Redesigning a nanobody against ComJ

The target is competence protein J (ComJ) from Paenibacillus: MQHTKMTQEVDLTISHHQIQVRSRDFDEDLCQWGETNIKQGVVIHPGYLTFDPIPDDAFGAWVKLALKEAFIEDPNAQRRMVVPFDVLDPGKLELLSVMSHAAIELPLQAGRYALYFEICEDEEVYYRLTFVHEGERVLARYLMDDEWGGQAGEALTLGYC

The starting nanobody, numbered sequentially rather than by an antibody scheme, is: QVQLQESGGGLVQAGGSLRLSCAASGRIDNNYVLGWYRQAPGKERELVATILGNIRKNYADSVRGRFTIARDNAKNTVYLQMNSLNPEDTAVYYCNAIDLTYEYPADGQYWGQGTQVTVSS

Here is the predicted structure of the unmutated complex.
Amino acid sequence: MQHTKMTQEVDLTISHHQIQVRSRDFDEDLCQWGETNIKQGVVIHPGYLTFDPIPDDAFGAWVKLALKEAFIEDPNAQRRMVVPFDVLDPGKLELLSVMSHAAIELPLQAGRYALYFEICEDEEVYYRLTFVHEGERVLARYLMDDEWGGQAGEALTLGYC
Amino acid sequence: QVQLQESGGGLVQAGGSLRLSCAASGRIDNNYVLGWYRQAPGKERELVATILGNIRKNYADSVRGRFTIARDNAKNTVYLQMNSLNPEDTAVYYCNAIDLTYEYPADGQYWGQGTQVTVSS
Repeated sequence: MQHTKMTQEVDLTISHHQIQVRSRDFDEDLCQWGETNIKQGVVIHPGYLTFDPIPDDAFGAWVKLALKEAFIEDPNAQRRMVVPFDVLDPGKLELLSVMSHAAIELPLQAGRYALYFEICEDEEVYYRLTFVHEGERVLARYLMDDEWGGQAGEALTLGYC
Repeated sequence: QVQLQESGGGLVQAGGSLRLSCAASGRIDNNYVLGWYRQAPGKERELVATILGNIRKNYADSVRGRFTIARDNAKNTVYLQMNSLNPEDTAVYYCNAIDLTYEYPADGQYWGQGTQVTVSS
């Protein structure tokens, strides 16, 4: 019996440079990092996202997932980006790293979402993934200036690049 | 199919330096995370450092600031520069490569045979 939760926390092993969110079956063509993808910190495919967790001291971290009506910024964020995320098959929603994975238990329906990814640090590094249902596809972009080359408002390149 | 060959281990006095090398068969591109692990006697194998591309690096707390991972794609080689060594760094060091194009990439790992590093007091 599944309990509906609007938030979920996962202790994810992230030492190998990727956090993935997908809503579809595995596809090896969607798992590839190009040079621009590495520079920008994300690979964006429909229903298949791969983020660079970046901080080099984050071998394991909490990943805090939420489904919200509106995005609320974390004041501890060091990077913030928004990307389009399509829920293609709600039964295949999964959060992954290289070393571990977990089902996404949020009550996401098939449809279009804005997904806000934040790299945060209080005493330790943690990550936030906030899903907001959107009727229109959002422009993938950074939402803040950061020390890794992100500039607020700058677009992120979709697909393998 | 990737094969990994470590070199550069040996005996060194505390405070000294060593540079480990790991040569890979075939070309290693951005779809591989390269790394170093170590295993001291009686302990579990532990992650030391990882690198994605040439610029995204990760280090265990115990080696941060002393060790540097680097890769040379033209030579298909990953390096571990180890400075300010202390006896607690004594271990067999293993090169590792993970193919990110597997469904669960931990299942697509490749390991070298290991090279011994011994740090004397």

All structures and changes in binding described here are computed, not measured.

The first variant carries N30S, K57I and Y104P, and its predicted binding is much weaker than that of the starting design. In CDR1, Asn30 rests against the target's Trp33 and Ile38, which the shorter serine hardly reaches. In CDR3, proline trades the contacts of Tyr104 with ComJ's Leu96 and His101 for one with Val98, while Ile57 in CDR2 makes no lasting contact. The binder's Thr50 also loses its hydrogen bond to the target's His17. Any of these losses could contribute, and the starting design stays.

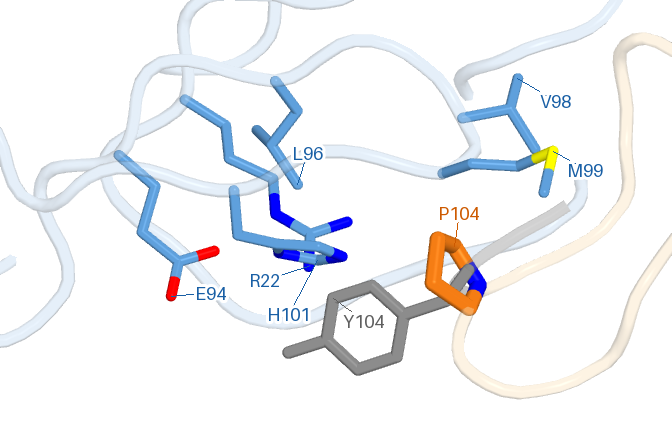
Y104P near ComJ's Leu96, Val98 and His101, with the old side chain in gray, the new one in orange and target residues in blue. Each close-up shows one of several predicted models, with close polar atoms joined by dashes; the discussion ignores those that don't recur across predictions.

V33I with Y59H ranks better than the starting design. Isoleucine at CDR1 position 33 lies against the target's His16 and His17, as valine does, and its extra carbon may fill that space more snugly. In CDR2, Tyr59 forms a backbone hydrogen bond with ComJ's Asp56, whereas His59 has no stable partner in this model. The contacts do not clearly explain the gain, but both replacements are carried forward.

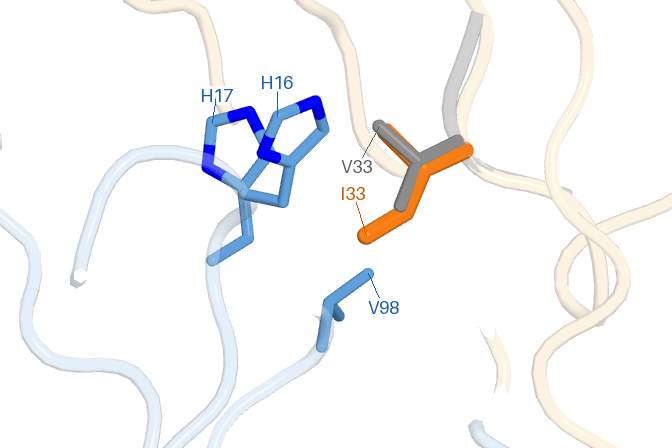
V33I beside the target's His16, His17 and Val98.

Adding I55R, Y102F and A106S is expected to enhance affinity. Arg55 in CDR2 leans on the target's Ile38 as isoleucine does, plausibly through the hydrocarbon part of its side chain. In CDR3, either ring at position 102 only grazes ComJ's Phe26, and Ser106 gives up alanine's backbone hydrogen bond to Val98 and contact with Met99. The benefit may be indirect, since the binder's Asn30 and Asn31 gain hydrogen bonds to the target's Glu35 and Trp33 backbone, respectively. This becomes the best design so far.

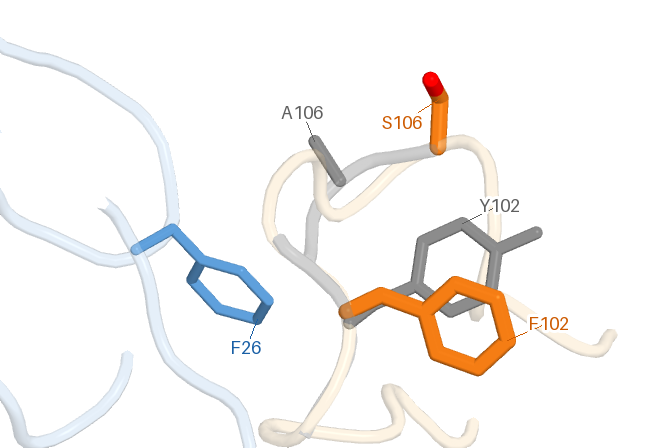
A106S and Y102F with the target's Phe26, the previous binder overlaid on the new pose.

With I33M, L52W and I98V, computed binding goes down sharply. Met33 keeps the same partners, and Trp52 in CDR2, like leucine, meets the target's His17, Trp33 and Ile38. In CDR3, residue 98 moves from ComJ's Val98 to His16. The whole nanobody shifts, however, and its framework residues Tyr37 and Leu47 lose their hold on His16. The bulky tryptophan may push the binder out of place, though its effect is not isolated. None of these replacements is kept.

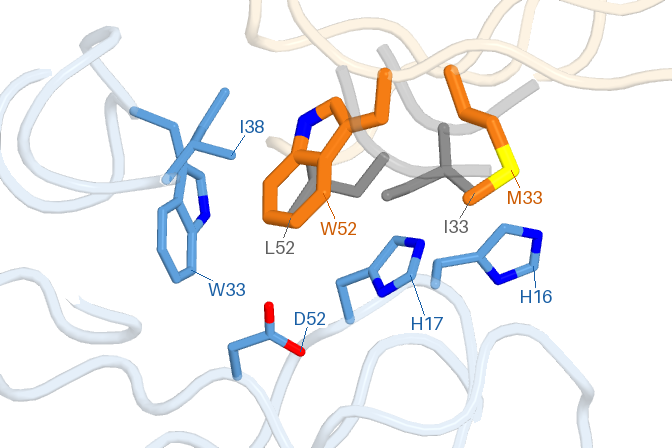
L52W and I33M among the target's His16, His17, Trp33 and Ile38.

The CDR3 pair I98A and L100F ranks far worse and is dropped. In the best design so far, Ile98 touches the target's Val98, and Leu100 sits against the target's Gln18. Alanine removes most of one hydrophobic side chain, while phenylalanine puts a rigid ring in place of the other. Either could spoil the fit, but no reliable bound structure emerges to show how.

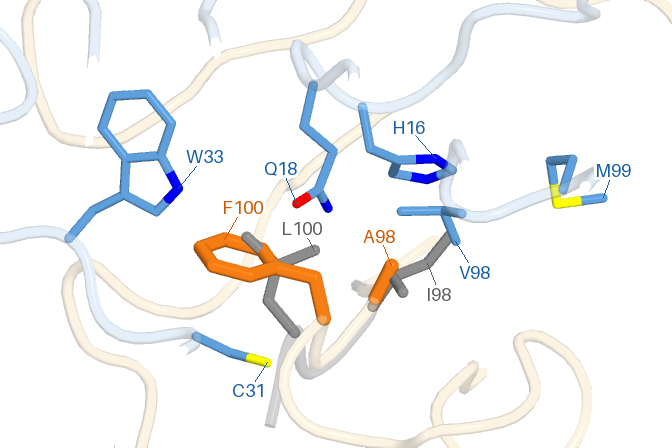
L100F and I98A with ComJ's His16, Gln18 and Val98.

A variant combining L52V, R56Y and H59S in CDR2 is expected to be a much weaker binder. In the best design so far, Arg56 forms a salt bridge with the target's Asp52, and His59 now hydrogen bonds to the target's Asp56. The replacements remove the arginine's charge, shorten residue 59 and trim the leucine that reaches ComJ's His17, Trp33 and Ile38. The modelled complex is too uncertain to show which matters, and the variant is set aside.

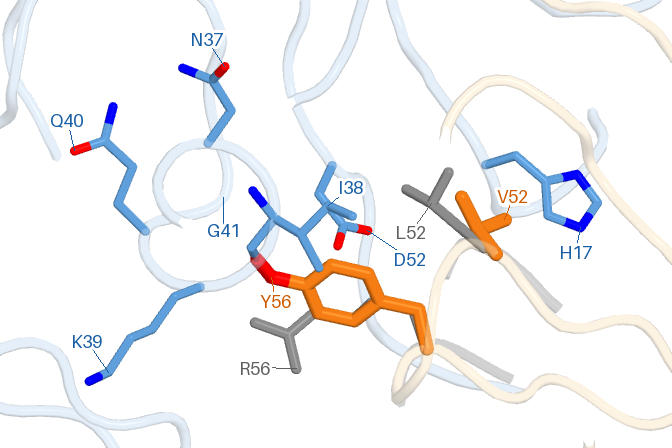
R56Y and L52V near the target's His17, Ile38 and Asp52.

Predicted binding is far weaker with I33T and L52A. Thr33 keeps the target's His16 but loses His17, while Ala52 keeps His17 but no longer reaches ComJ's Trp33 or Ile38. The binder's Asn30 also comes away from those last two residues. Both new side chains are smaller, and threonine is more polar, so poorer hydrophobic packing is a likely cause. Ile33 and Leu52 stay.

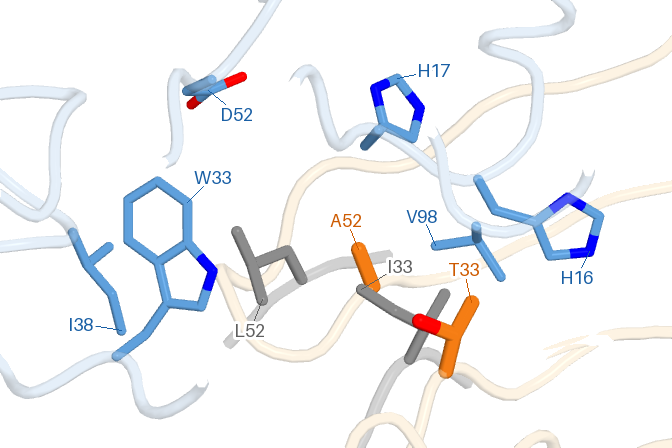
L52A and I33T with the target's His16, His17, Trp33 and Ile38.

Together, N30Y and T101N are expected to reduce affinity greatly. Tyr30 still touches the target's Ile38 but lacks asparagine's contact with Trp33 and hydrogen bond to Glu35. In CDR3, Asn101 engages ComJ more than threonine does, meeting Glu28 and hydrogen bonding to Gln32. Meanwhile, the binder's Arg55 and Leu100 lose their packing. New hydrogen bonds need not offset such losses, because polar groups must give up water to form them. Neither replacement is retained.

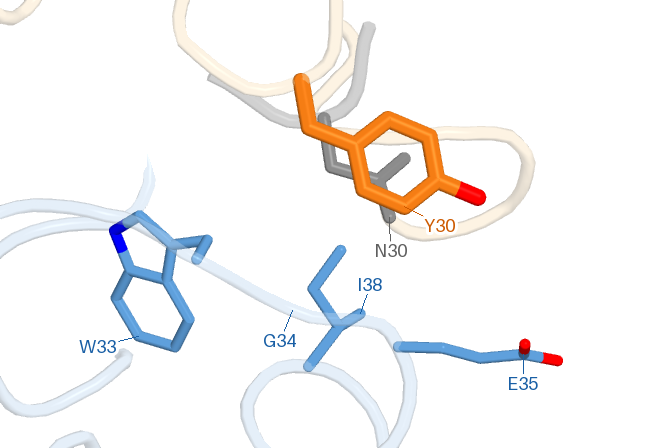
N30Y beside ComJ's Trp33, Glu35 and Ile38.

The combination of K57I, N58R and H59Y ranks far worse than the best design so far, which stands. Asn58 in CDR2 touches the target's Phe59 and bonds to the backbone of Ala58. Arginine reaches further, adding bonds to the backbone of ComJ's Ile14 and Pro55, but leaves Phe59. Tyr59 loses histidine's hydrogen bonds to the target's Asp56, and residue 57 remains peripheral. Those losses may outweigh the arginine's gains, a reminder that more contacts do not guarantee a better rank.

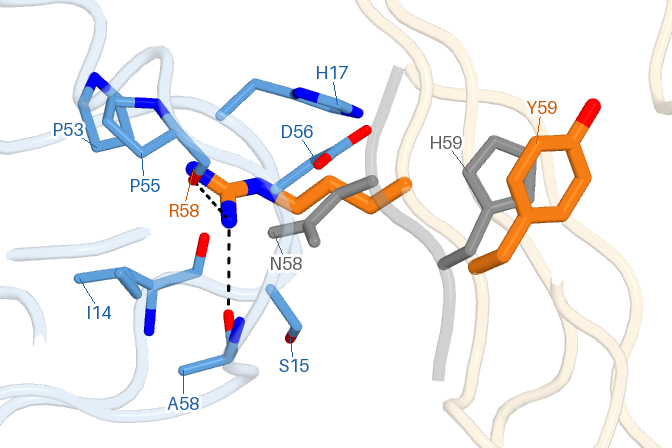
N58R and H59Y with the target's Ile14, Pro55, Asp56 and Ala58.

Computed binding falls steeply with L52T, R56H and F102V. Of leucine's partners on the target, Thr52 retains only His17. His56 makes a hydrogen bond to ComJ's Asp52 in place of the salt bridge, and Val102 merely brushes Phe26, as phenylalanine does. The binder's Asn30, Ile33 and Tyr37 also lose contacts, suggesting a general loosening around the target's histidines and Trp33. The variant is discarded.

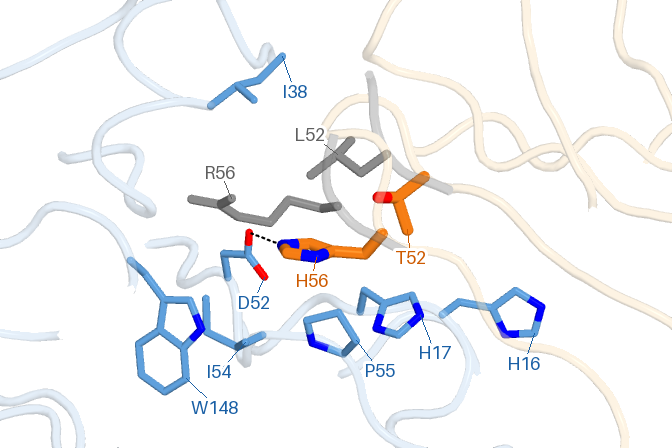
R56H and L52T near the target's His17, Ile38, Asp52 and Ile54.

N31S, I51T and R56E leave predicted binding about the same. Ser31 loses asparagine's hydrogen bond to the backbone of the target's Trp33, and CDR2 residue 51 stays marginal. Glu56 reverses the charge and gives up the salt bridge to ComJ's Asp52. Neighbors in the binder appear to compensate: Arg55 takes over that salt bridge, and Asn30 supplies the backbone bond. Arg56 thus seems replaceable in this setting, but with no gain the best design so far is unchanged.

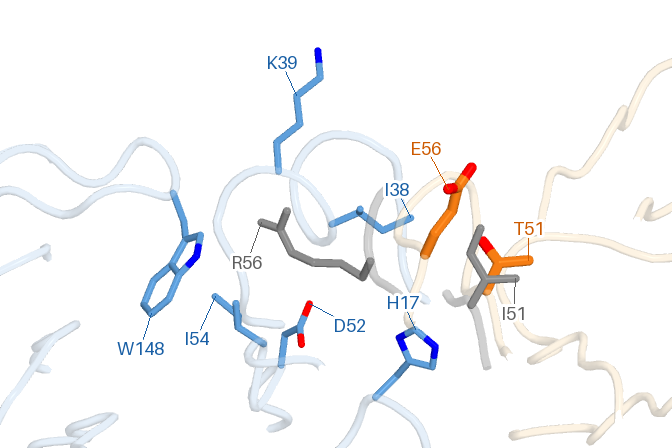
R56E and I51T with ComJ's His17, Ile38, Asp52 and Ile54.

With K57P and F102Y, predicted binding is stronger. Like lysine, Pro57 only skims the target's His17, Ile54 and Asp56, and the restored Tyr102 is just as loosely placed by ComJ's Phe26. The binder's Pro105 gains a contact with the target's Met99, but otherwise the contacts explain little. Proline restricts the backbone and might steady CDR2, although its effect cannot be separated from the tyrosine's. Both replacements enter the best design so far.

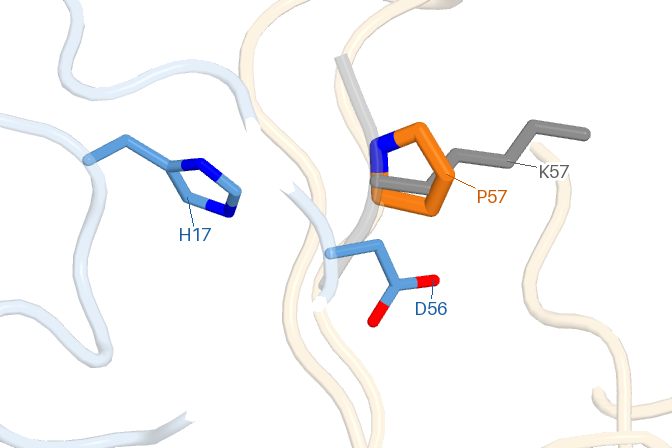
K57P beside the target's His17 and Asp56.

A variant with I33S, I51L and H59Y is expected to bind much more weakly. Ser33 touches the target's His16 but, unlike isoleucine, misses His17. Leu51 remains marginal, and Tyr59 keeps only a backbone hydrogen bond to ComJ's Asp56, without histidine's side-chain bond and packing. The binder's Leu47 and Thr50 also lose contacts with the target's histidines. A small polar residue at position 33 may leave that area underfilled, and the variant is not kept.

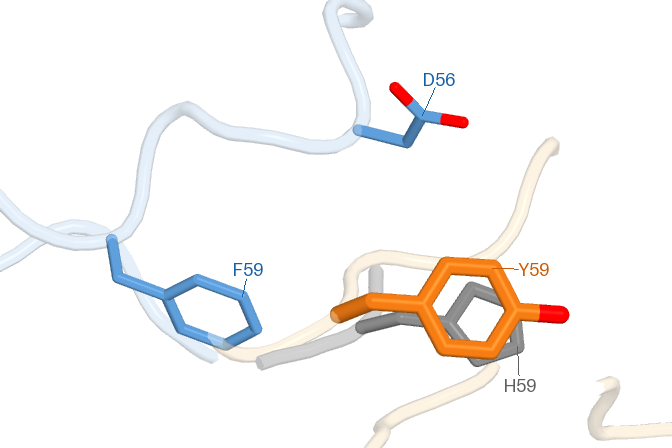
H59Y near ComJ's Asp56 and Phe59.

P57I with H59Y ranks far worse, so Pro57 and His59 remain. Isoleucine lifts proline's backbone constraint at a position that scarcely meets the target, while tyrosine replaces a histidine that both bonds to and rests against ComJ's Asp56. A less settled CDR2 is plausible, but the prediction gives no dependable placement from which to read new contacts.

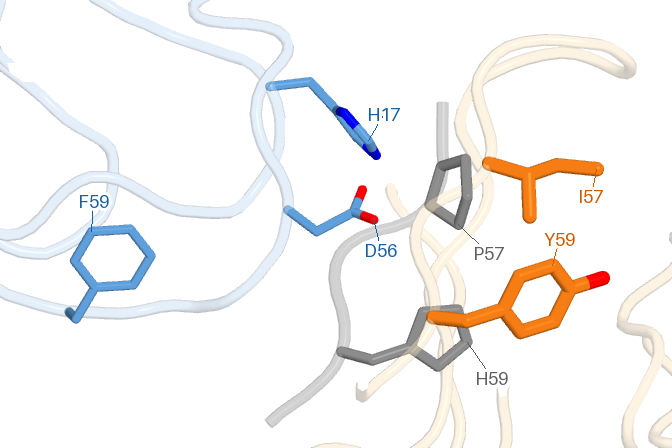
H59Y and P57I with the target's His17, Asp56 and Phe59.

Introducing L52F and L100F is expected to reduce affinity substantially. Leu52 fits against the target's His17 and Trp33, and Leu100 against the target's Gln18. Phenylalanine is also hydrophobic, but larger and flatter, so shape may be the problem at either site. Without a trustworthy model of the complex this remains a guess, and both leucines are retained.

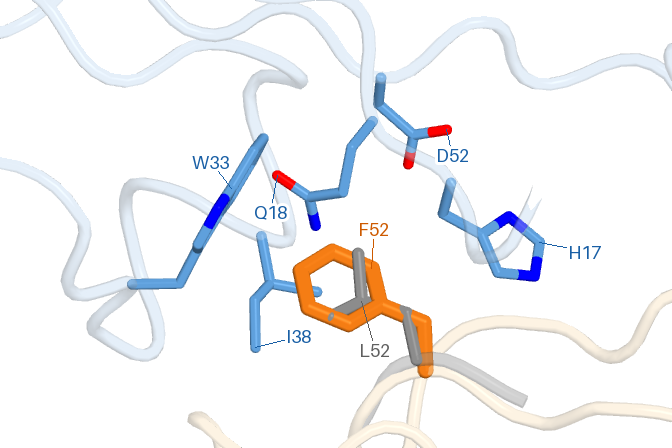
L52F among ComJ's His17, Gln18, Trp33 and Ile38.

The best design overall carries V33I, I55R, K57P, Y59H and A106S. It ranks far better than the start, and its interface is predicted with confidence. Its sequence is: QVQLQESGGGLVQAGGSLRLSCAASGRIDNNYILGWYRQAPGKERELVATILGNRRPNHADSVRGRFTIARDNAKNTVYLQMNSLNPEDTAVYYCNAIDLTYEYPSDGQYWGQGTQVTVSS

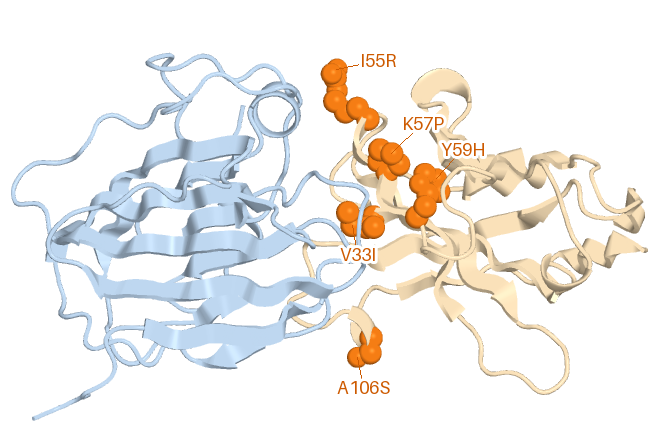
The final complex, with ComJ in pale blue, the nanobody in pale orange and side chains that differ from the start as orange spheres.

Against ComJ, the predictions favor a binder that fits closely around the target's His16, His17 and Trp33, using medium-sized aliphatic side chains at Ile33, Leu47 and Leu52 and hydrogen bonds from Asn31 and Thr50. They favor polar partners for the target's acids: an arginine at binder position 55 or 56 for Asp52, and His59 with framework Arg64 for Asp56. Proline suits position 57 despite making little contact. Asn30 covers the target's Trp33 and Ile38, while in CDR3, Ile98 and Pro105 meet the target's Val98, Leu100 meets its Gln18, and Glu103 pairs with its Arg22.

The predictions disfavor variants with smaller or aromatic residues at binder position 52, serine, threonine or methionine at 33, serine or tyrosine at 30, isoleucine at 57, phenylalanine at 100, or a return to tyrosine at 59. Each of these appears only alongside other replacements, so they are patterns to be wary of rather than verdicts on single residues.